The target is a rhodanese-related sulfurtransferase from Bradyrhizobium.

Target sequence: MRDQREPLKALQDWYASQCDGEWEHQYGIKIGTLDNPGWTLRIDLSSTDLAVRPFTEVKVQGDDDDDWCHCRVRREVFEAFCGPNHLGDVISIFLAWAITAAREAQH

Starting minibinder sequence: HLQEFSPELLEAMRKAIDEIAAAAKKRGIKEFYLELEILGDSYGVVYESYSDDPSADLPEYYRVRKTAKTREEALAAIEAIKEKALKRLQ

In silico complex, binder last:
Amino acid sequence: MRDQREPLKALQDWYASQCDGEWEHQYGIKIGTLDNPGWTLRIDLSSTDLAVRPFTEVKVQGDDDDDWCHCRVRREVFEAFCGPNHLGDVISIFLAWAITAAREAQH
Amino acid sequence: HLQEFSPELLEAMRKAIDEIAAAAKKRGIKEFYLELEILGDSYGVVYESYSDDPSADLPEYYRVRKTAKTREEALAAIEAIKEKALKRLQ
Repeated sequence: MRDQREPLKALQDWYASQCDGEWEHQYGIKIGTLDNPGWTLRIDLSSTDLAVRPFTEVKVQGDDDDDWCHCRVRREVFEAFCGPNHLGDVISIFLAWAITAAREAQH
Repeated sequence: HLQEFSPELLEAMRKAIDEIAAAAKKRGIKEFYLELEILGDSYGVVYESYSDDPSADLPEYYRVRKTAKTREEALAAIEAIKEKALKRLQ
């Protein structure tokens, strides 16, 4: 779980930055399990600056059946699916996208 | 205050789904998952399964959800939901 600690903290910080007393009562983050094995990650983007920002779908497959990630945006939800050791990687992909959006908004 | 993402909770989720998966394979249940939700000051824990075998004497769709306000309650909720899922797959 070493690779998840830093990304998890950063995701928490992003989530806190979206909270305004209203958003977090309708929208949130879901982390699920896959039985092949792996993880799912769903982050609600509705009413955030990211809801209208383009995201280029990511599909990565390594040498091992467990070494994969798939990230996409659908219906204002960031969706990610990955092998059991890649939850931190998909969180980092989301955060890189979110940070780039914040830097562009400051122009 | 906002709920924290915790490696402890994710490890508990992983262990729970491994046990559920072993039981589900024995019953031929192929579609199921366990999910942790964070919504502001609350956790949610959800188990869902689907059965496409009419001879299995199981409902076509099953869903159970528990909420929790603390990490300790969320760990207990994961365990409780795991036990409910396992009982149904017995």

All structures and binding effects here are model predictions, and experiments might show something different.

## Design 1: F5Y

Phe5, in the binder's N-terminal loop, rests against target Ile29 and Ile31, and F5Y adds a hydroxyl to its ring. Computed binding goes down relative to the starting design, which remains the incumbent. The binder settles in a different orientation, where Tyr5 has no lasting contact with the target. A polar hydroxyl is probably a poor match for two isoleucine side chains, which cannot hydrogen-bond to it.

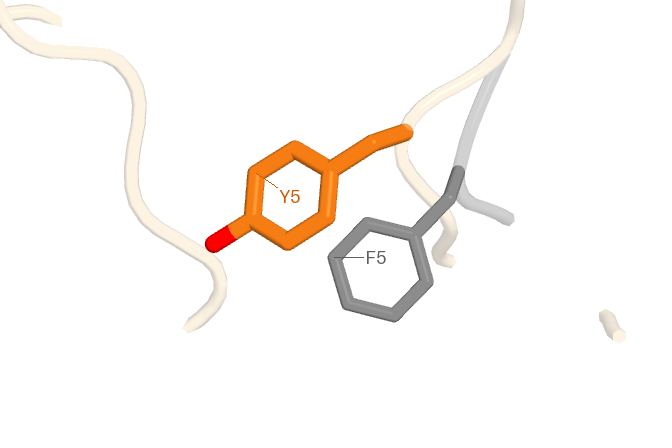
F5Y with the old binder laid onto the new pose, the old side chain gray and the new one orange; target residues, blue in close-ups, are too distant to be drawn here. Each close-up shows one of several predicted models, with close polar atoms joined by dashes; the discussion ignores those that don't recur across predictions.

## Design 2: E35Y

E35Y puts an aromatic ring on the binder's first strand, where Glu35 lies against target Lys30 and Gly32. The mutation is predicted to weaken binding. The binder docks differently, and Tyr35 only grazes target Lys59. The ring may be too bulky for this spot between the paired strands, and it also removes a negative charge near the target's Lys30.

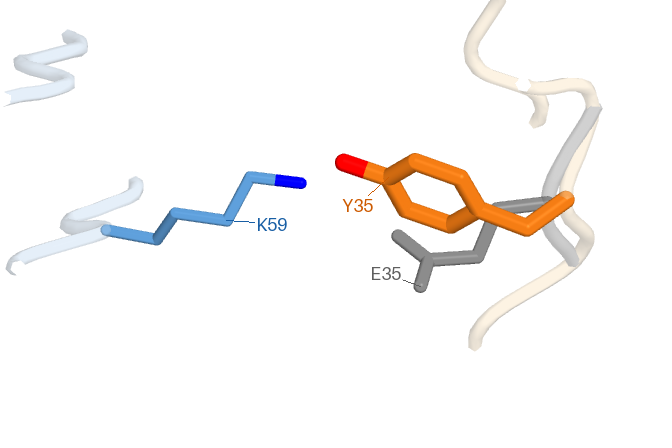
E35Y and target Lys59, with the old binder laid onto the new pose.

## Design 3: F32P

Binder Phe32, early in the same strand, touches target Asp35. With F32P, computed binding drops sharply, and the binder can no longer be placed reliably on the target. Proline restricts the backbone and lacks an amide hydrogen, so distortion of the strand may matter more than loss of the ring.

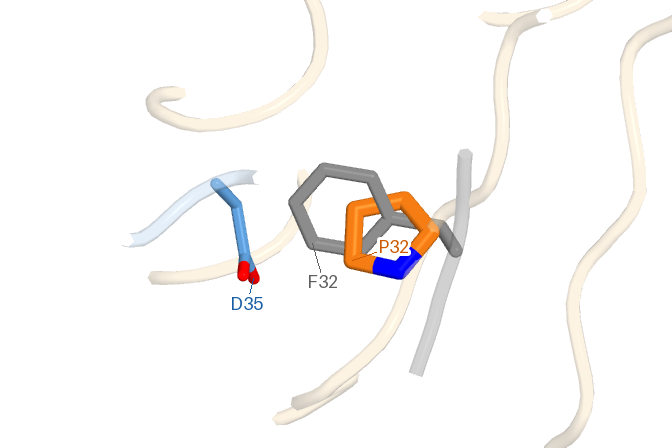
F32P laid onto the earlier design's pose, beside target Asp35.

## Design 4: L34R

L34R replaces binder Leu34, a strand residue whose backbone hydrogen-bonds with target Thr33. It is predicted to be severely damaging, and no dependable model of the complex emerges. Arginine could in principle make the same backbone bonds, so the side chain is the likely problem. A long, charged group may upset the hydrophobic packing that holds the strand in position.

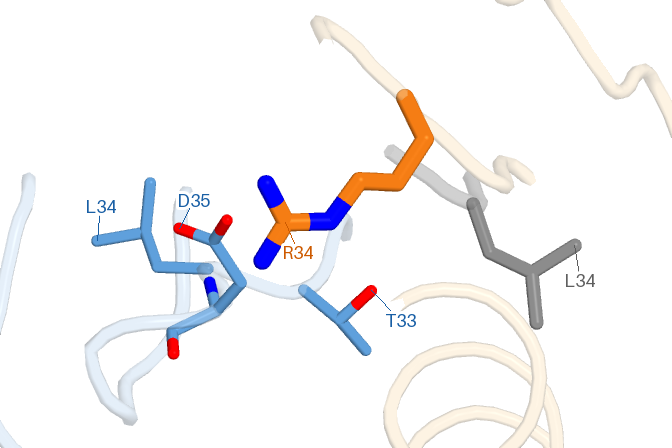
L34R superposed on the earlier design's pose, with target Thr33, Leu34 and Asp35.

## Design 5: I17F

Ile17, on the binder's first helix, contacts target Thr33, and I17F swaps it for a larger aromatic residue. Computed binding goes up, and this design becomes the incumbent.

Phe17 keeps the contact with Thr33 and extends to target Leu34 and Asp35. Binder Arg14 now touches target Thr33 as well, while binder Met13 loses that contact and binder Phe32 parts from target Asp35. The ring probably helps by covering a stretch of the target that isoleucine cannot reach.

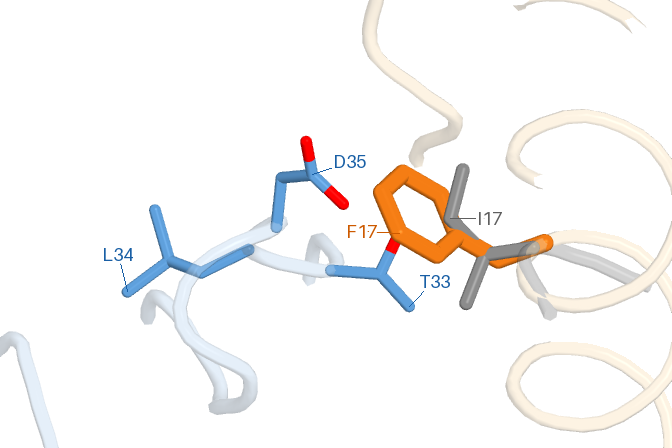
I17F with target Thr33, Leu34 and Asp35.

## Design 6: L36F

L36F enlarges binder Leu36, which pairs backbone to backbone with target Ile31 in the middle of the strand. The mutation is predicted to weaken binding greatly, leaving no well-defined docking position. Both residues are hydrophobic, which points to shape as the cause: a rigid ring may not fit while the two backbones stay close enough to bond.

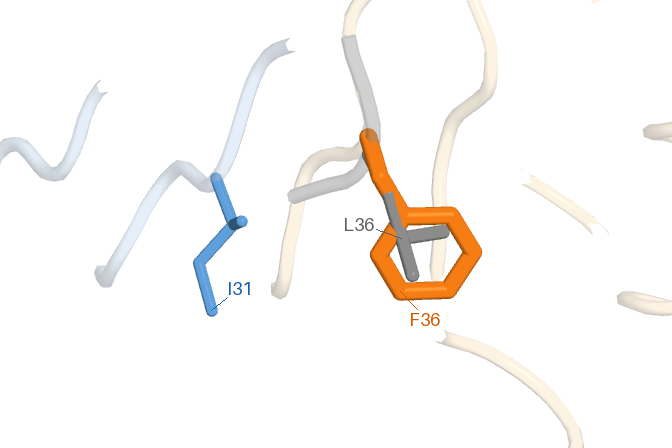
L36F laid onto the earlier design's pose, next to target Ile31.

## Design 7: F5E

F5E places a carboxylate where binder Phe5 meets target Ile29 and Ile31. Computed binding falls far below the incumbent's, and the binder's placement becomes uncertain. Glutamate gives up the ring's nonpolar surface and would be costly to bury against isoleucines. Together with F5Y, this suggests that the patch disfavors polar groups, especially charged ones.

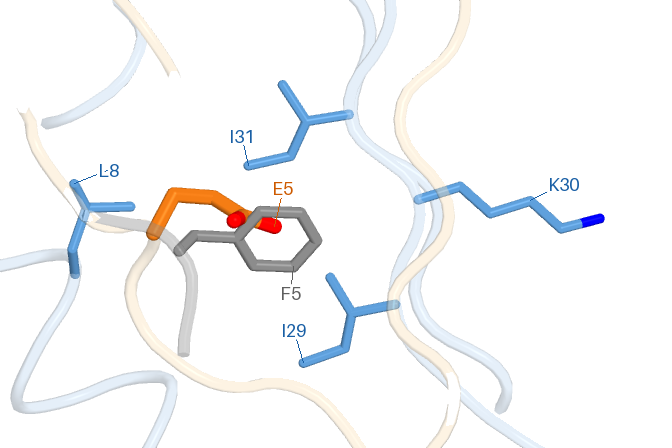
F5E on the earlier design's pose, with target Leu8, Ile29, Lys30 and Ile31.

## Design 8: L10Y+E35W

Two larger aromatic residues enter together in L10Y+E35W. Leu10, on the binder's first helix, nestles among target Met1, Leu8, Ile31 and Trp39, while binder Glu35 lies against target Lys30 and Gly32. The pair is predicted to be highly damaging, with no trustworthy bound arrangement. Either ring could crowd the interface, and this design alone cannot divide the blame.

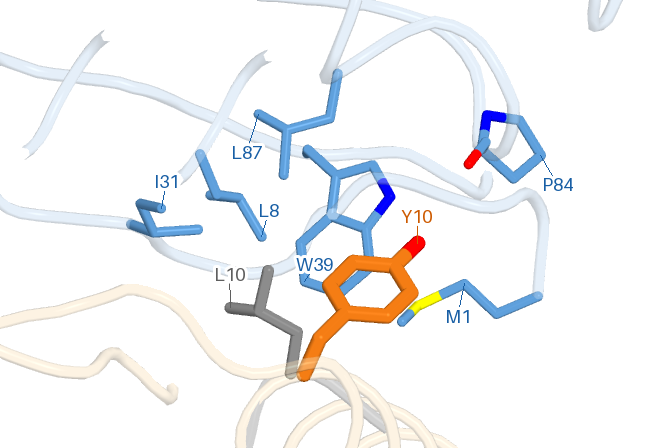
L10Y from the double mutant, laid onto the earlier design's pose, with target Met1, Leu8, Ile31, Trp39, Pro84 and Leu87.

## Design 9: L10Y

L10Y now appears alone, changing the leucine that touches target Met1, Leu8, Ile31 and Trp39 and leaving binder Glu35 in place. Computed binding again goes down steeply, and the complex cannot be modelled with confidence. L10Y is therefore enough to produce a large predicted loss, although the effect of E35W remains unknown. This hydrophobic pocket seems to have little room for a longer, rigid side chain with a polar tip.

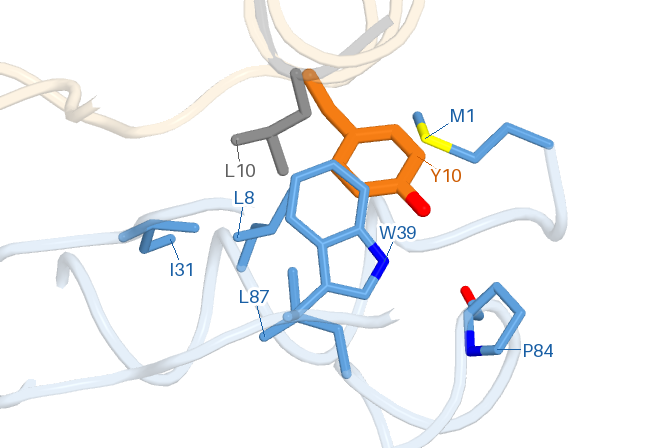
L10Y alone on the earlier design's pose, among target Met1, Leu8, Ile31, Trp39, Pro84 and Leu87.

## Design 10: I38A

Binder Ile38 leans on target Tyr15 with its side chain and pairs with target Ile29 through its backbone. Trimming it to a methyl group with I38A is predicted to weaken binding a great deal. The binder moves to another position, in which Ala38 makes no consistent target contact. Isoleucine probably supplies both nonpolar contact with the tyrosine ring and a preference for strand geometry, and alanine offers little of either.

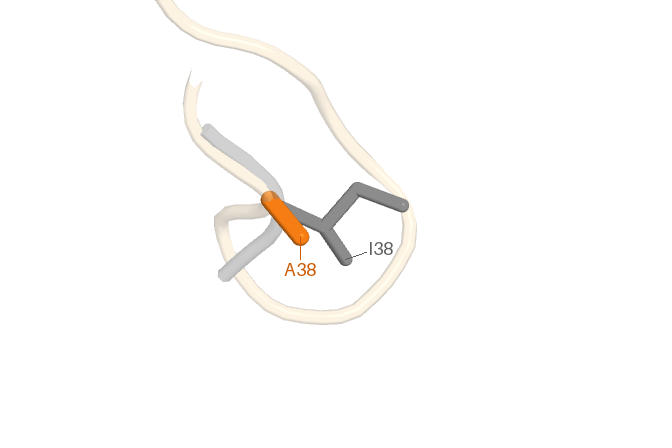
I38A with the old binder laid onto the new pose and no target residue near enough to draw.

## Design 11: F5I

F5I exchanges the ring of binder Phe5, which sits on target Ile29 and Ile31, for a branched aliphatic side chain. The mutation is predicted to be advantageous, and it joins I17F in the incumbent.

Ile5 rests against target Leu8, and its backbone forms a hydrogen bond to target Gln12. Unlike tyrosine and glutamate, isoleucine keeps the side chain wholly nonpolar, and its smaller size may let the loop settle against the target helix that carries these two residues.

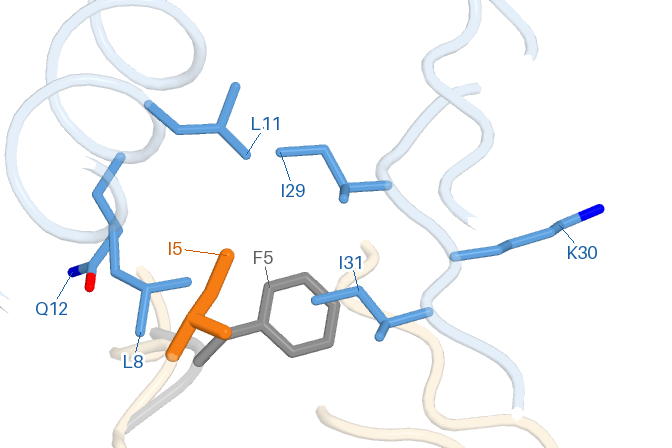
F5I with target Leu8, Leu11, Gln12, Ile29, Lys30 and Ile31.

## Design 12: L34K+L36M

L34K+L36M changes two leucines on the same face of the binder's strand, whose backbones bond to target Thr33 and Ile31 respectively. Computed binding goes down by a wide margin, and no reliable docking is found. The result resembles L34R, making a charge at position 34 a plausible cause, but neither mutation is tested alone and methionine may contribute.

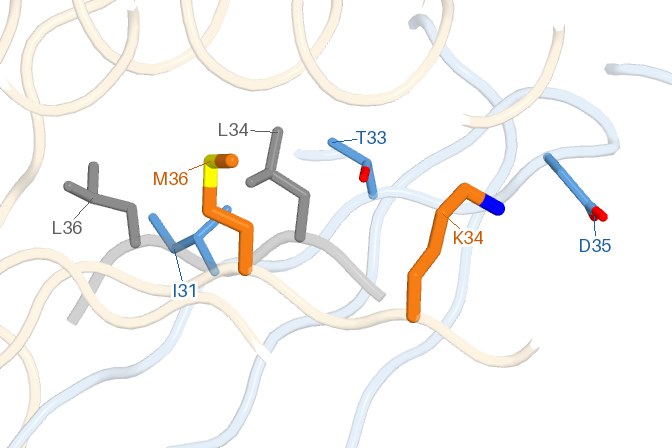
L34K+L36M overlaid on the earlier design's pose, with target Ile31, Thr33 and Asp35.

## Design 13: S6T+R14M

S6T+R14M alters a loop residue and a helix residue of the binder. Ser6 has no regular target contact, whereas Arg14 touches target Thr33 and Trp39 and hydrogen-bonds to the backbone of target Leu34 and Gly38. Together the mutations are predicted to strengthen binding, and both are carried forward with F5I and I17F.

Thr6 just brushes target Leu8, and Met14 lies against target Trp39 without arginine's hydrogen bonds. Elsewhere, binder Lys25 gains a salt bridge to target Asp35, and binder Ile5 picks up target Ile31 while losing its bond to target Gln12. Methionine's flexible, nonpolar chain may suit the tryptophan ring, but the gain cannot be assigned to either mutation.

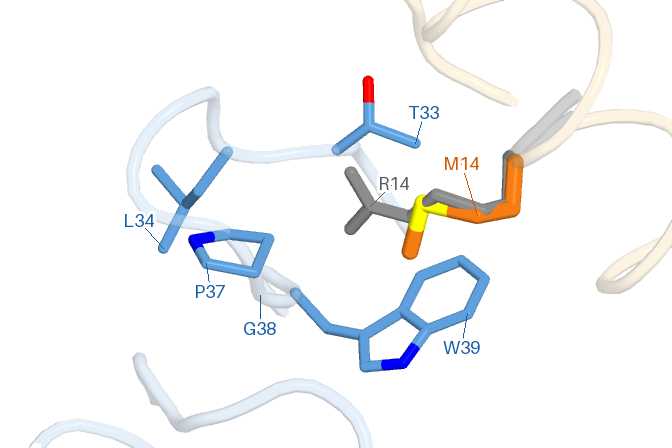
R14M with target Thr33, Leu34, Pro37, Gly38 and Trp39.

## Design 14: L2K

Near the binder's N-terminus, Leu2 contacts target Tyr15, Ala16 and Cys19, and L2K makes this residue charged. The mutation is predicted to be tolerated, with no real gain, so the incumbent stays. Lys2 has no stable contact with the target, and binder Leu39 loses touch with target His25. The leucine's contacts apparently add little, perhaps because they come from a mobile chain end.

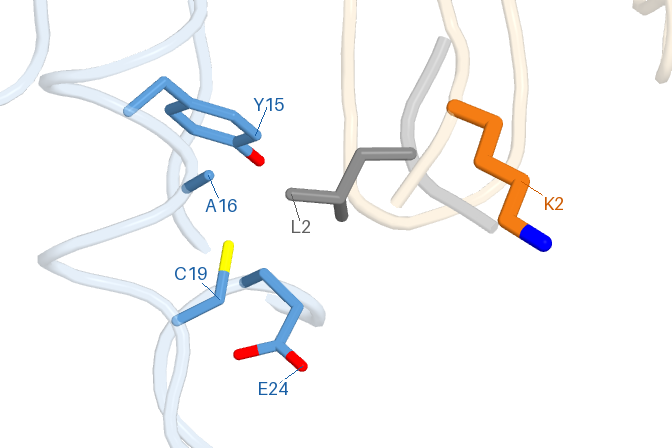
L2K with target Tyr15, Ala16, Cys19 and Glu24.

## Design 15: L36P

L36P introduces proline where the backbone of binder Leu36 hydrogen-bonds to that of target Ile31. A large drop in computed binding follows, and the binder has no convincing position on the target. Proline cannot donate a backbone hydrogen bond and fits badly within a sheet, so it likely disrupts the strand pairing at its center.

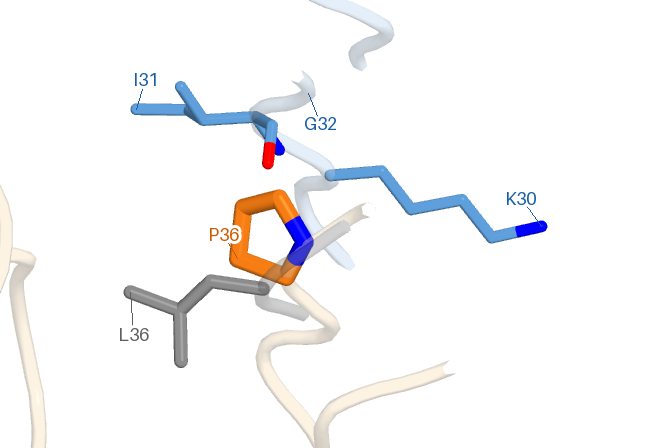
L36P laid onto the earlier design's pose, with target Lys30, Ile31 and Gly32.

## Design 16: E11Q

E11Q removes the charge from Glu11, a residue of the binder's first helix that makes only glancing contact with target Met1. Computed binding is essentially unchanged, and the mutation is not kept. Gln11 touches Met1 just as lightly, and binder Ile5 adds a contact with target Ile29. The charge at this peripheral position seems to matter little.

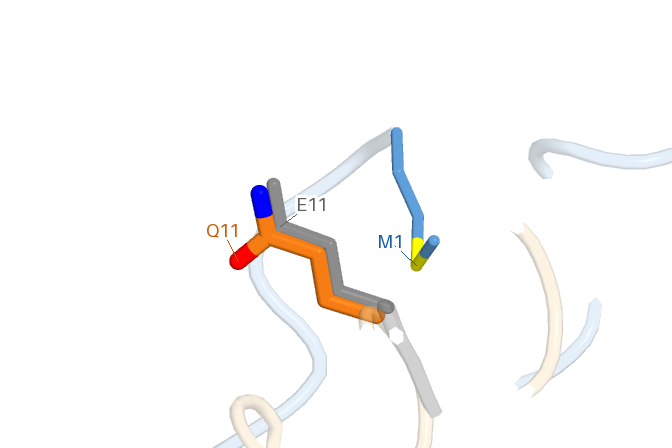
E11Q beside target Met1.

## Design 17: E37M

Glu37, on the binder's strand, lies alongside target Lys30, and E37M replaces it with an uncharged chain of similar length. Computed binding holds about level, leaving the incumbent in place. Met37 still contacts Lys30, while binder Leu2 loses its contact with target Tyr15. Packing along the lysine's hydrocarbon stem may serve as well here as an opposite charge does.

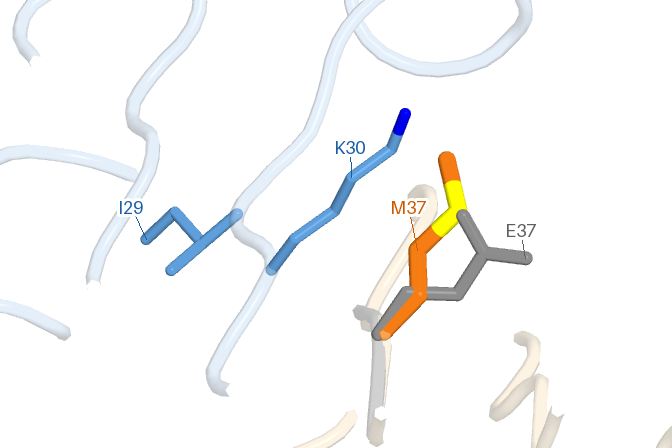
E37M with target Ile29 and Lys30.

## Design 18: G40Y

Binder Gly40, in the loop just after the strand, uses its backbone to hydrogen-bond to target Tyr15 and to the backbone of target Glu24. Giving it a large side chain with G40Y is predicted to weaken binding.

Tyr40 rests on target Glu24 and His25, but the hydrogen bonds are gone. Binder Leu2 shifts from target Ala16 and Cys19 to Gln12 and Ile29, binder Glu4 leaves target Gln12, and binder Ile38 gains packing against target Ile29. Glycine probably permits a close approach or a backbone turn whose loss the new packing does not repay.

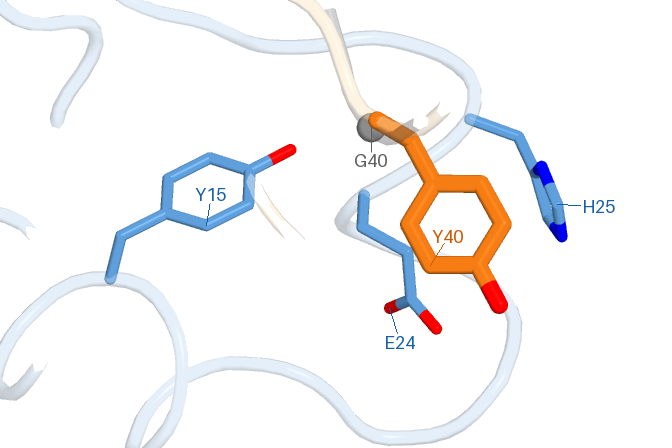
G40Y with target Tyr15, Glu24 and His25.

## Design 19: L36V

L36V shortens the side chain of binder Leu36, the backbone partner of target Ile31. It is predicted to be tolerated, roughly matching the incumbent without replacing it. Val36 preserves the backbone bond. Binder Met13 gains contacts with target Ile31 and Thr33, and binder Ile38 with target Ile29, while binder Leu2 lets go of target Tyr15. Valine is compact and favors strands, which may explain why it fits where phenylalanine and proline do not.

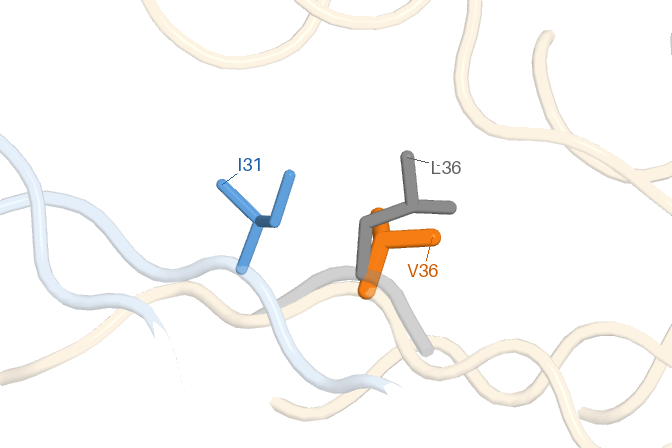
L36V next to target Ile31.

## The best design and what the target favors

The best overall is design 13, which carries F5I+S6T+R14M+I17F. Its computed binding is far above that of the starting design, and its interface is modelled with confidence.

Final sequence: HLQEITPELLEAMMKAFDEIAAAAKKRGIKEFYLELEILGDSYGVVYESYSDDPSADLPEYYRVRKTAKTREEALAAIEAIKEKALKRLQ

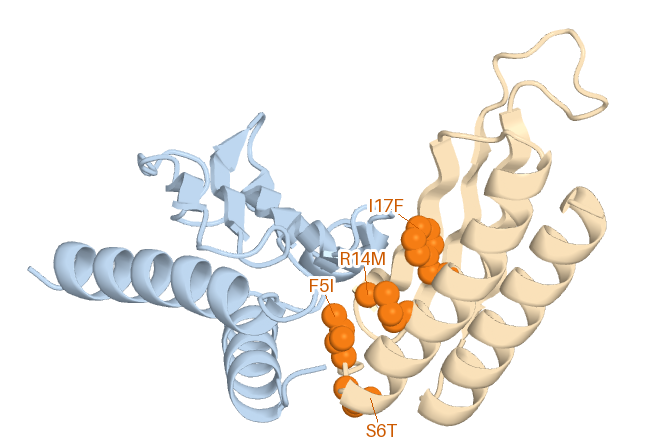
The whole final complex, with the target pale blue, the binder pale orange and the side chains that differ from the start as orange spheres.

The predictions favor a binder whose first strand pairs with the target's, with binder positions 34, 36 and 38 bonding to target Thr33, Ile31 and Ile29. Although these are backbone bonds, the side chains matter: the preferred ones are leucine at 34, leucine or valine at 36, and isoleucine at 38, which also meets target Tyr15. Glycine at binder position 40 extends the hydrogen bonding to target Tyr15 and Glu24.

Beside the strand, the predictions favor nonpolar side chains sized to each site. Binder position 5 does best with isoleucine against target Leu8 and Ile31, and position 10 with leucine in the pocket around target Leu8, Ile31 and Trp39. Position 17 has room for phenylalanine across target Thr33 to Asp35. Binder Met14 on target Trp39 is supported only in combination with Thr6. Binder positions 2, 11 and 37 look more permissive, each accepting the one change of charge tried.

The changes to avoid, on these predictions, are proline in the binder's pairing strand, a positive charge at 34, a polar or charged group at 5, aromatic rings at 10, 35, 36 or 40, and shrinking position 38 to alanine.